# Designing a minibinder for bacterial phospholipase D

The surface of bacterial phospholipase D covered here is a shallow patch where two helices meet neighbouring loops. An exposed tyrosine and a phenylalanine give it a nonpolar middle, and charged side chains line its edges. A 65-residue minibinder lays its second helix across the patch, while its first helix reaches the tyrosine.

Target sequence: MKFCLSALIVCFWLFYPGAIQAYDIGLHDTPVSVYFSPRGGAQQAIVDAIGQAKKTLYVQAYSFTSAPIAKALVDASRRGVKVEALLDKSQRKATYTGATFLKNEGIPVWIDDKHAIAHNKVMIIDGVIVVTGSFNFTKAAEEKNAENLLIIRDPGLAKLYMDNWDRHREHSEEY

Starting binder: MKRRPPSEFKSKEAAMDYYEKDYRPLWKEEQRANGKDPNDETAFNLAWLKFLEESDEYFAEQAAQ

This is the structural model for those sequences.
């Protein structure tokens, strides 16, 4: 059974809008910082990036318990930065989580319960900075675990991540 | 009076209930003794978050045994 190449081309054209497509992006002269845990300074780099926030900060995370990062988010919110967080359903199931902290500090929290695991570790800052990698926003991710973290300054990439954040927020429940 | 560690409780929920209900007054006394604001709610919430992380770690280790 061989799939005809012509049939494959036709199927691809019929499903091109909203079909399977990678988001290809060129990074030319794009500032990128890379950190590796343990004790590579990723936690402080995240704190510093939050400290630079002027307008907006969107968090998409699996877990969140780092006190330095939490303080930076609260300080940004108090400066008038629009801070919102989108968290995994595990943060709703337990009575006490990082979601509890954020809500108590007046930071809007949304729970994405439409997936097996919402496993992102992402921040999008001012529509230009993307924080991403394996680094959960926890003390263990800085001090104990093998992690990677990228901080990328690219408006095009930030828009792609922001569109994805918005899409998942649309099916999420407020905490 | 010394903060009790998570290992003294039967669950994460019991540890966190203790922290919010029983430890908060002692935390405030410690702040006063150190010349800090006992009514700084964000300072308390950050200390609470550290205890939450400690509790999560302890009870996850117990579940793995």
């Amino acid at each position: 059974m061989k799939f005809c190449l012509s049939a494959l081309i036709v199927c691809f054209w019929l499903f091109y809008p909203g079909a399977i497509q990678a988001y290809d992006i060129g990074l030319h002269d794009t500032p990128v910082s890379v950190y590796f845990s343990p004790r590579g300074g990723a936690q402080q780099a995240i704190v510093d990036a939050i400290g630079q926030a002027k307008k907006t900060l969107y968090v998409q995370a699996y877990s969140f318990t780092s006190a330095p990062i939490a303080k930076a988010l609260v300080d940004a919110s108090r400066r008038g930065v629009k801070v919102e967080a989108l968290l995994d359903k595990s943060q709703r199931k337990a009575t006490y989580t990082g979601a509890t902290f954020l809500k108590n500090e007046g930071i809007p929290v949304w729970i994405d319960d439409k997936h097996a695991i919402a496993h992102n570790k992402v921040m999008i800052i001012d529509g230009v900075i993307v924080v991403t990698g394996s680094f959960n926003f926890t003390k263990a991710a800085e001090e104990k675990n093998a992690e990677n973290l990228l901080i990328i300054r690219d408006p095009g990439l930030a828009k792609l991540y922001m569109d994805n954040w918005d899409r998942h927020r649309e099916h999420s429940e407020e905490y | 009076m010394k903060r009790r560690p998570p290992s003294e409780f039967k669950s994460k929920e019991a540890a966190m209930d203790y922290y919010e209900k029983d430890y908060r007054p002692l935390w405030k006394e410690e702040q006063r003794a150190n010349g800090k604001d006992p009514n700084d709610e964000t300072a308390f919430n950050l200390a609470w978050l550290k205890f939450l992380e400690e509790s999560d770690e302890y009870f996850a280790e117990q579940a793995a045994q």

All structures and outcomes here come from computation, and none has been checked by experiment. Each mutant is built on, and compared with, the current lead, meaning the best design so far.

## The aromatic patch and its borders

The first mutant is D17P/L46I. Binder D17 hydrogen-bonds to target Y96, and binder L46 rests against target A70, K71 and F101. For this variant, the predicted strength of binding shrinks, and the starting design stays in place.

P17 has no stable contact, I46 misses target A70, and binder K12 and M16 lose touch with target Y96. Proline may disturb the first helix, though either replacement could contribute.

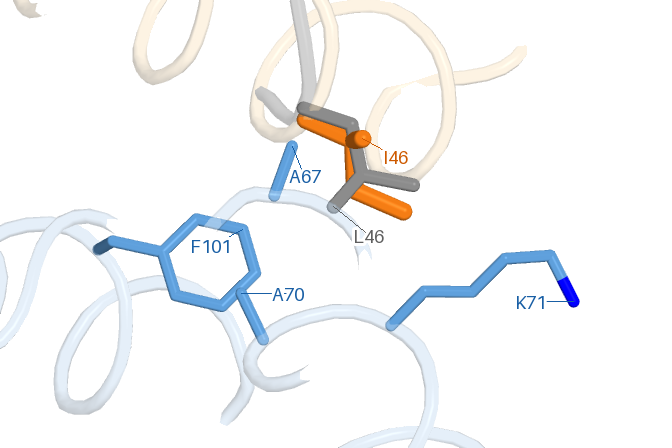
L46I beside target A70, K71 and F101, with the old side chain gray, the new one orange and target residues blue, as in all close-ups. Throughout, dashed lines are the polar contacts of just the one model drawn; the text follows the consensus of the predictions, so the two can differ.

In E13M/T42V/L49T, binder E13 starts out grazing target T95 and Y96, T42 hydrogen-bonds to target R78 and E105, and L49 lies on target T65 and F101. The modelled grip on the target loosens sharply.

No reliable bound arrangement emerges. Valine lacks threonine's hydrogen-bonding hydroxyl, and threonine is shorter and more polar than leucine, so positions 42 and 49 are both plausible causes.

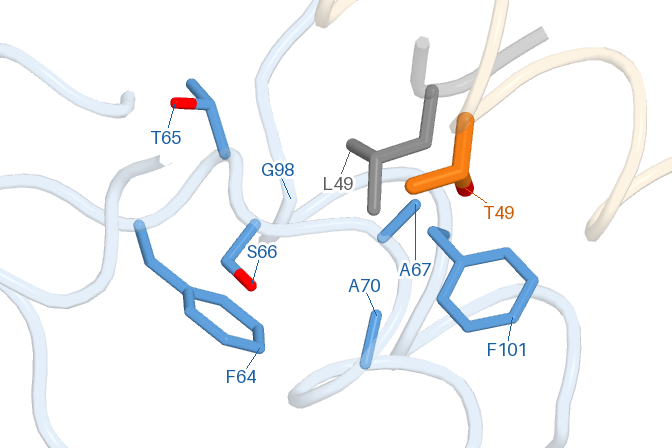
L49T among target T65, A67, A70 and F101.

L49K/E53V replaces the same leucine along with binder E53, which hydrogen-bonds to target T65 and the backbone of target K139. For this variant, the predicted affinity declines steeply.

Again the binder cannot be placed with confidence. Lysine would bring a charge to a largely nonpolar site, while valine cannot make the glutamate's hydrogen bonds.

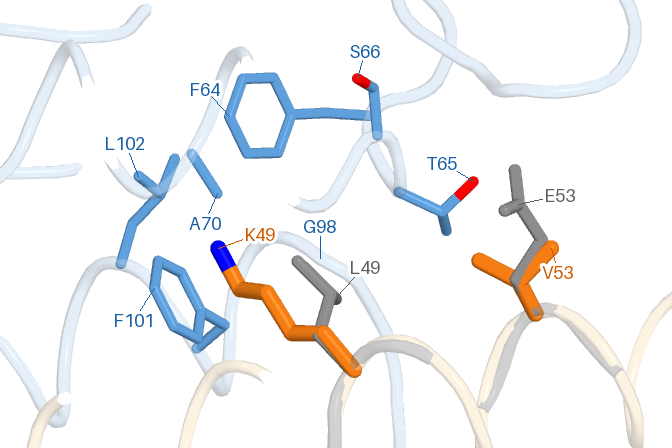
L49K and E53V, laid onto the earlier design's pose, near target F64, T65 and F101.

E13D/E53I shortens the binder's lightly touching E13 and replaces its hydrogen-bonding E53, leaving L49 alone. Computed binding strength seems lower than for the current lead.

D13 still only brushes the target. I53 leans on target T65 but makes no hydrogen bond, and the salt bridge from binder E57 to target K144 disappears. Position 53 probably needs a hydrogen-bond acceptor.

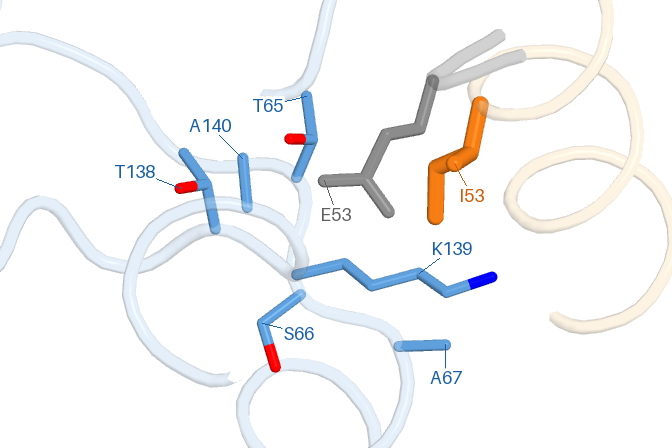
E53I beside target T65, T138 and K139.

The next mutant pairs E13D with L52A, at a binder leucine that covers target Y96 and T97. The binder is now predicted to bind the target less readily.

A52 scarcely reaches target Y96, and binder D17 loses its hydrogen bond to that residue. D13 makes the same faint contacts as E13, so lost nonpolar coverage is the likelier explanation.

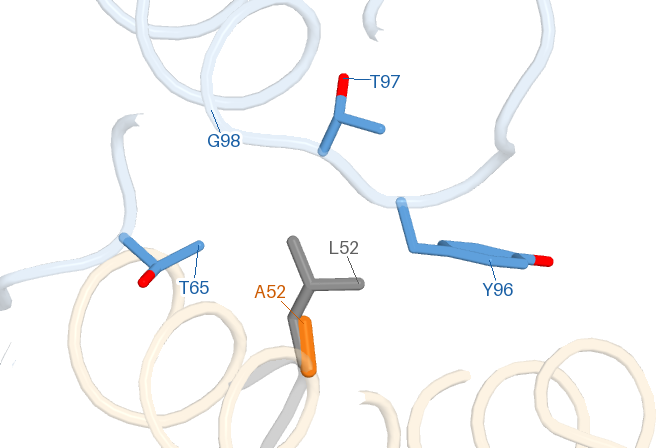
L52A near target T65, Y96 and T97.

E41R/L52V changes that leucine again, together with binder E41, which just skims target E105. The binder with these replacements roughly matches the current lead in the prediction and is not carried forward.

R41 remains marginal despite its reversed charge. V52 gives up target T97 but stays on target Y96. Binder D17 loses its hydrogen bond here too, which suggests that the difference from the alanine mutant lies in covering the tyrosine.

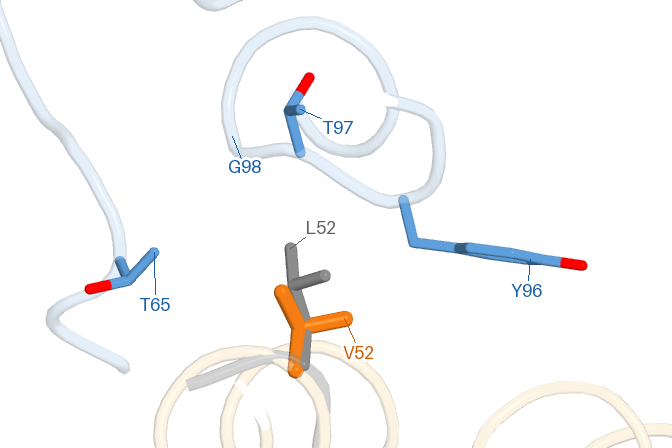
L52V near target T65, Y96 and T97.

E13L/N45V/L49A alters the binder's peripheral E13, its L49 on target T65 and F101, and its N45, which touches target F101 and hydrogen-bonds to target E105. The predicted strength of binding shrinks drastically.

There is no dependable pose to inspect. Alanine would leave a gap where leucine sat, and valine cannot hydrogen-bond to the target glutamate, but these effects cannot be separated.

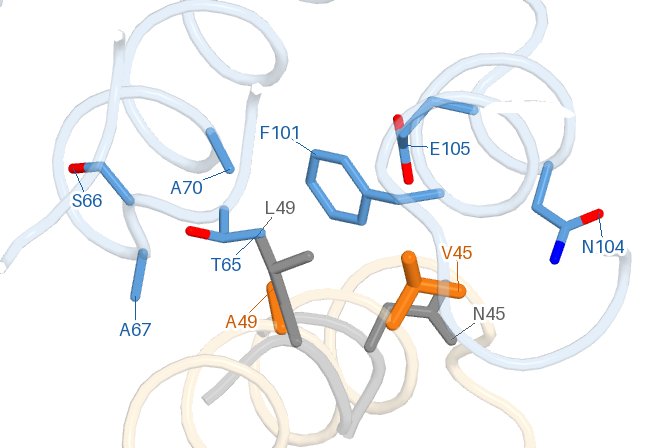
N45V and L49A near target T65, F101 and E105.

## The lysine edge and the tyrosine loop

E53D/E57Q acts on two binder glutamates: E53, bonded to target T65 and the K139 backbone, and E57, which forms a salt bridge with target K144. The modelled grip tightens, and this mutant becomes the current lead.

D53 preserves the hydrogen bonds with a shorter side chain. Q57 rests against target K144, whose salt bridge passes to binder E61. Binder L52 gains target T65 and binder N45 makes a backbone hydrogen bond to target Y96, although binder K12 and D17 lose their bonds to Y96. The second helix may sit more snugly, but neither replacement can be credited alone.

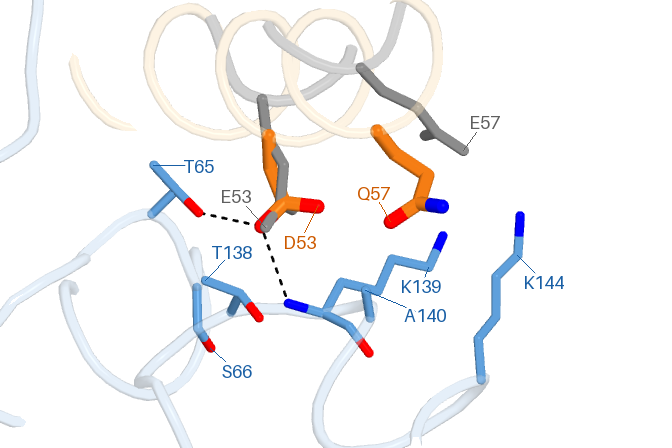
E53D and E57Q near target T65, K139 and K144.

In S11T/E20I/W48V, binder S11 and E20 have no lasting contact beforehand, while W48 lies against target Y96. The predicted affinity improves, and all three replacements are carried forward.

T11 remains off the interface, while I20 and V48 both meet target Y96. Binder M16 and N45 lose their contacts with it. Flanking the ring with compact aliphatic side chains from both helices plausibly suits it better, though the individual contributions are unresolved.

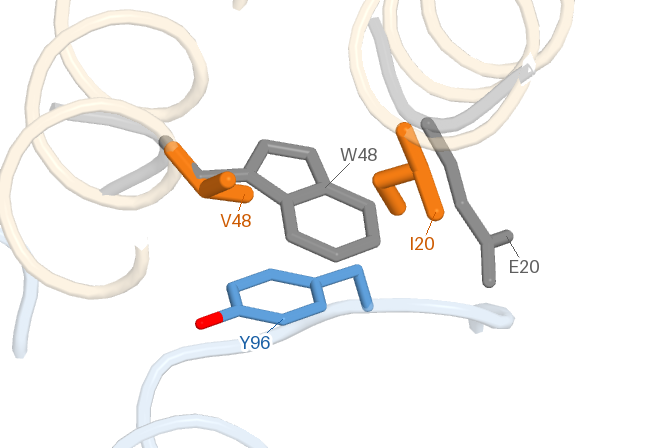
E20I and W48V around target Y96.

V48F/D53E enlarges binder V48, on target Y96, and lengthens binder D53, on target T65 and K139. Computed binding strength seems far lower than for the current lead.

F48 still touches the tyrosine, and E53 keeps the hydrogen bonds and adds target T138. Elsewhere, binder T42 lies less closely on target R78, and binder Q57 leaves target K144. These modest changes do not explain so large a drop, although the phenyl ring may fit poorly alongside binder I20.

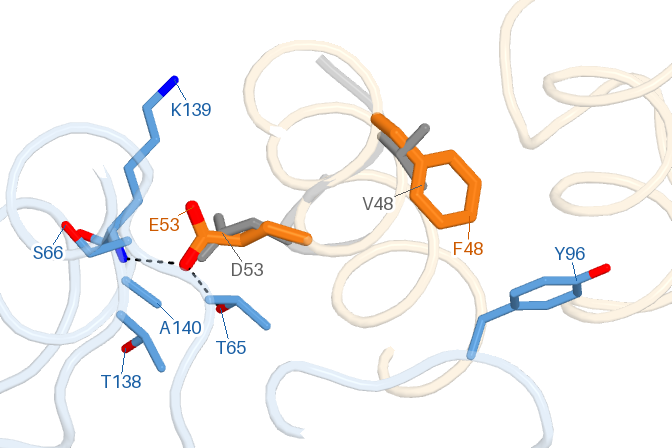
V48F and D53E with target T65, Y96, T138 and K139.

I20L/E61Q changes binder I20, against target Y96, and binder E61, the salt-bridge partner of target K144. The binder is expected to bind the target much as before, so the current lead stands.

L20 covers the tyrosine too, and binder M16 returns to it, while Q61 hardly touches the lysine. Either aliphatic residue appears to serve at position 20, and the exposed salt bridge may be worth little.

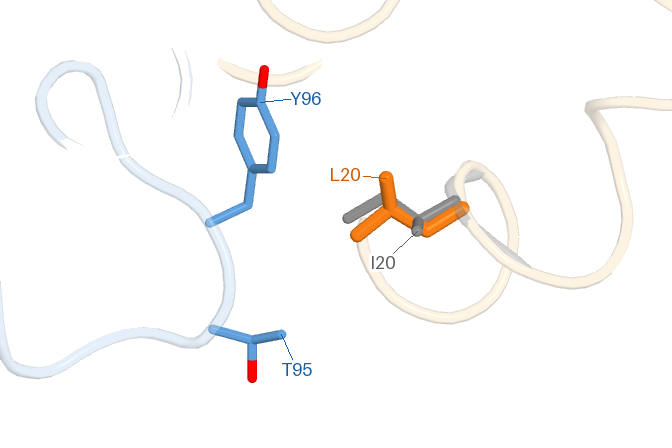
I20L beside target T95 and Y96.

For E13D/K50D, the starting points are binder E13, which has no regular contact in the current lead, and binder K50, which only grazes target A67. This binder is predicted to outbind the current lead and takes its place, with both replacements.

D13 hydrogen-bonds to target T95, and D50 forms a salt bridge with target K139. Swapping a positive charge for a negative one near that lysine is a likely benefit. D13 made no such bond in earlier mutants, so its contribution may depend on the surrounding design.

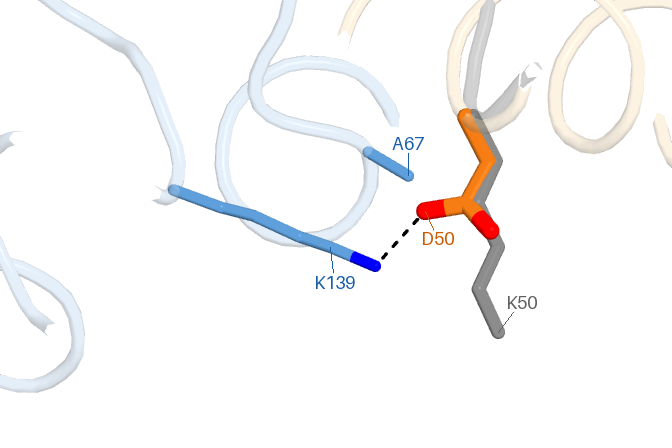
K50D with target A67 and K139.

D53E/E61S revisits binder D53, bonded to target T65 and K139, and removes the acid that pairs binder E61 with target K144. The predicted strength of binding persists, and the current lead is unchanged.

E53 retains the hydrogen bonds and also reaches target T138 and the A140 backbone, while S61 has no stable contact. Both acids seem acceptable at position 53, pointing to V48F as the likelier cause of the earlier drop, although the backgrounds differ.

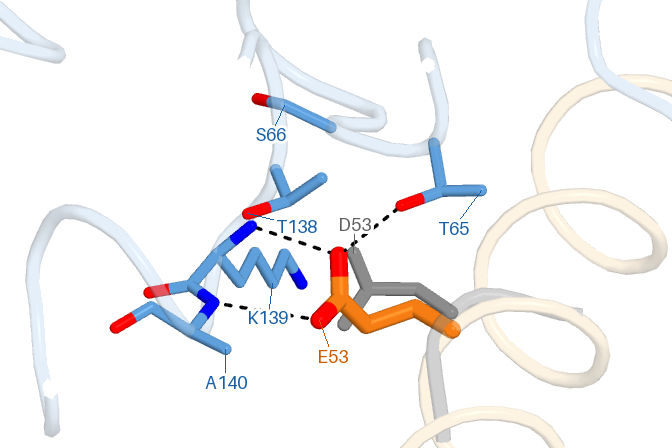
D53E near target T65, T138, K139 and A140.

## The central helix face and the periphery

N45F/L46M/L49S replaces three binder residues that touch target F101. N45 also bonds to target E105, L46 meets target A67, A70 and K71, and L49 covers target T65. The modelled grip loosens greatly.

The binder shifts position. F45 spreads over target T65, A70, Y96 and F101, while M46 and S49 both leave F101. Binder T42 loses target R78, binder D13 loses its bond to target T95, and binder D40 approaches the like-charged target E105. The new ring probably cannot compensate for displacing the original arrangement.

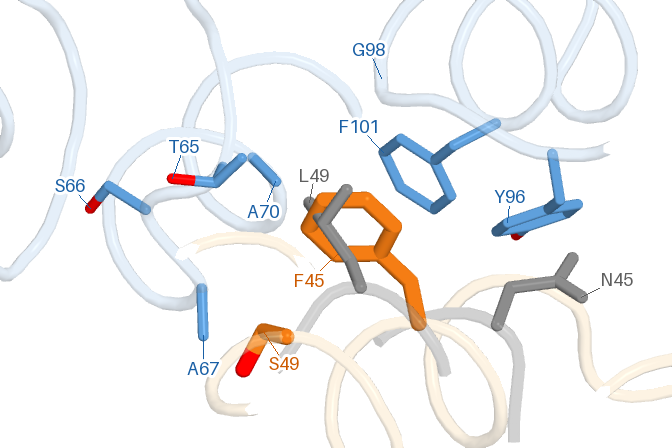
N45F and L49S near target T65, A70, Y96 and F101.

Y18W/N34K changes two residues of the binder's first helix, neither in steady contact with the target. The predicted affinity holds steady, and the mutant is not kept.

W18 and K34 also stay clear of the interface, which probably explains the lack of effect.

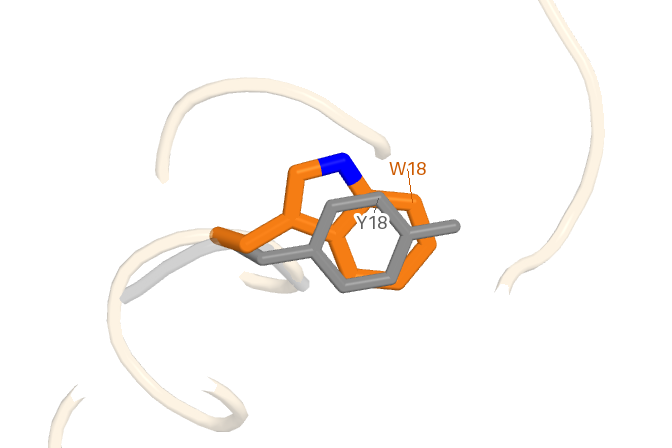
Y18W, with no target residue near enough to draw.

In Y19F/E41Q, binder Y19 has no persistent target contact and binder E41 only brushes target E105. Computed binding strength seems level with the current lead, which is retained.

F19 stays off the target and Q41 remains marginal. As with arginine earlier, the charge at position 41 appears to matter little.

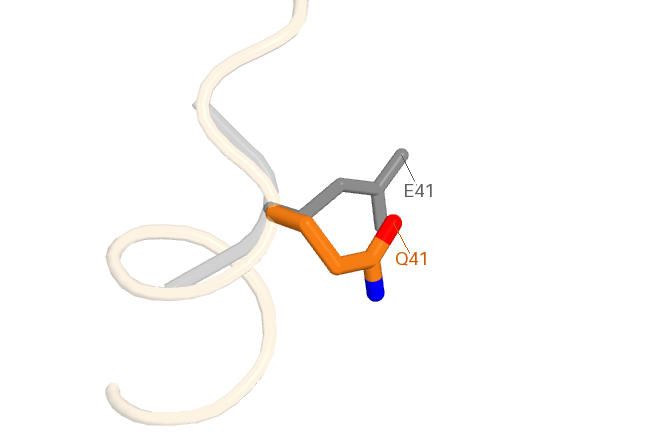
E41Q, with no target residue near enough to draw.

## What the target favors

The best design is the E13D/K50D mutant, which altogether carries S11T/E13D/E20I/W48V/K50D/E53D/E57Q. It is predicted to bind far better than the starting design, with a confidently modelled interface.

Final binder: MKRRPPSEFKTKDAAMDYYIKDYRPLWKEEQRANGKDPNDETAFNLAVLDFLDESDQYFAEQAAQ

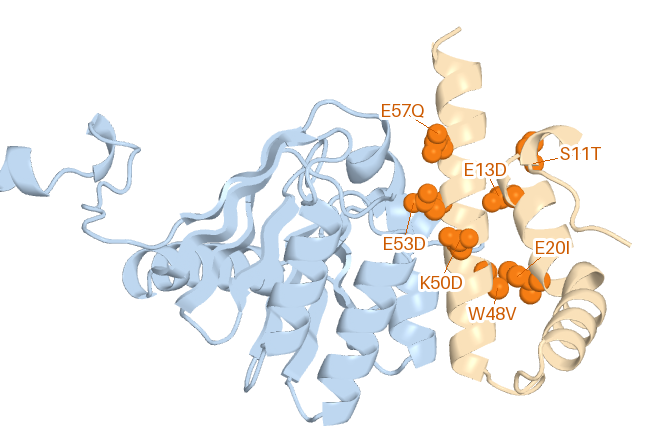
The whole final complex, with the target pale blue, the binder pale orange and side chains that differ from the start as orange spheres.

The predictions favor a nonpolar centre, with binder L46 and L49 on target F101, and binder M16, I20, V48 and L52 around target Y96. Leucine also appears to serve at position 20, as does valine at 52. Every mutant that replaces L49 fares far worse, although each carries other replacements too.

Around that centre, they favor matched polar groups: binder T42 and N45 facing target R78 and E105, D13 facing target T95, an acid at 53 for target T65 and the K139 backbone, and D50 opposite the charge of target K139. Binder positions 18, 19, 34, 41 and 61 look more permissive.

With the caution that all replacements were tested in groups, the predictions argue against proline at binder position 17, nonpolar residues at 42, 45 or 53, phenylalanine at 48, small or charged residues at 49, and alanine at 52.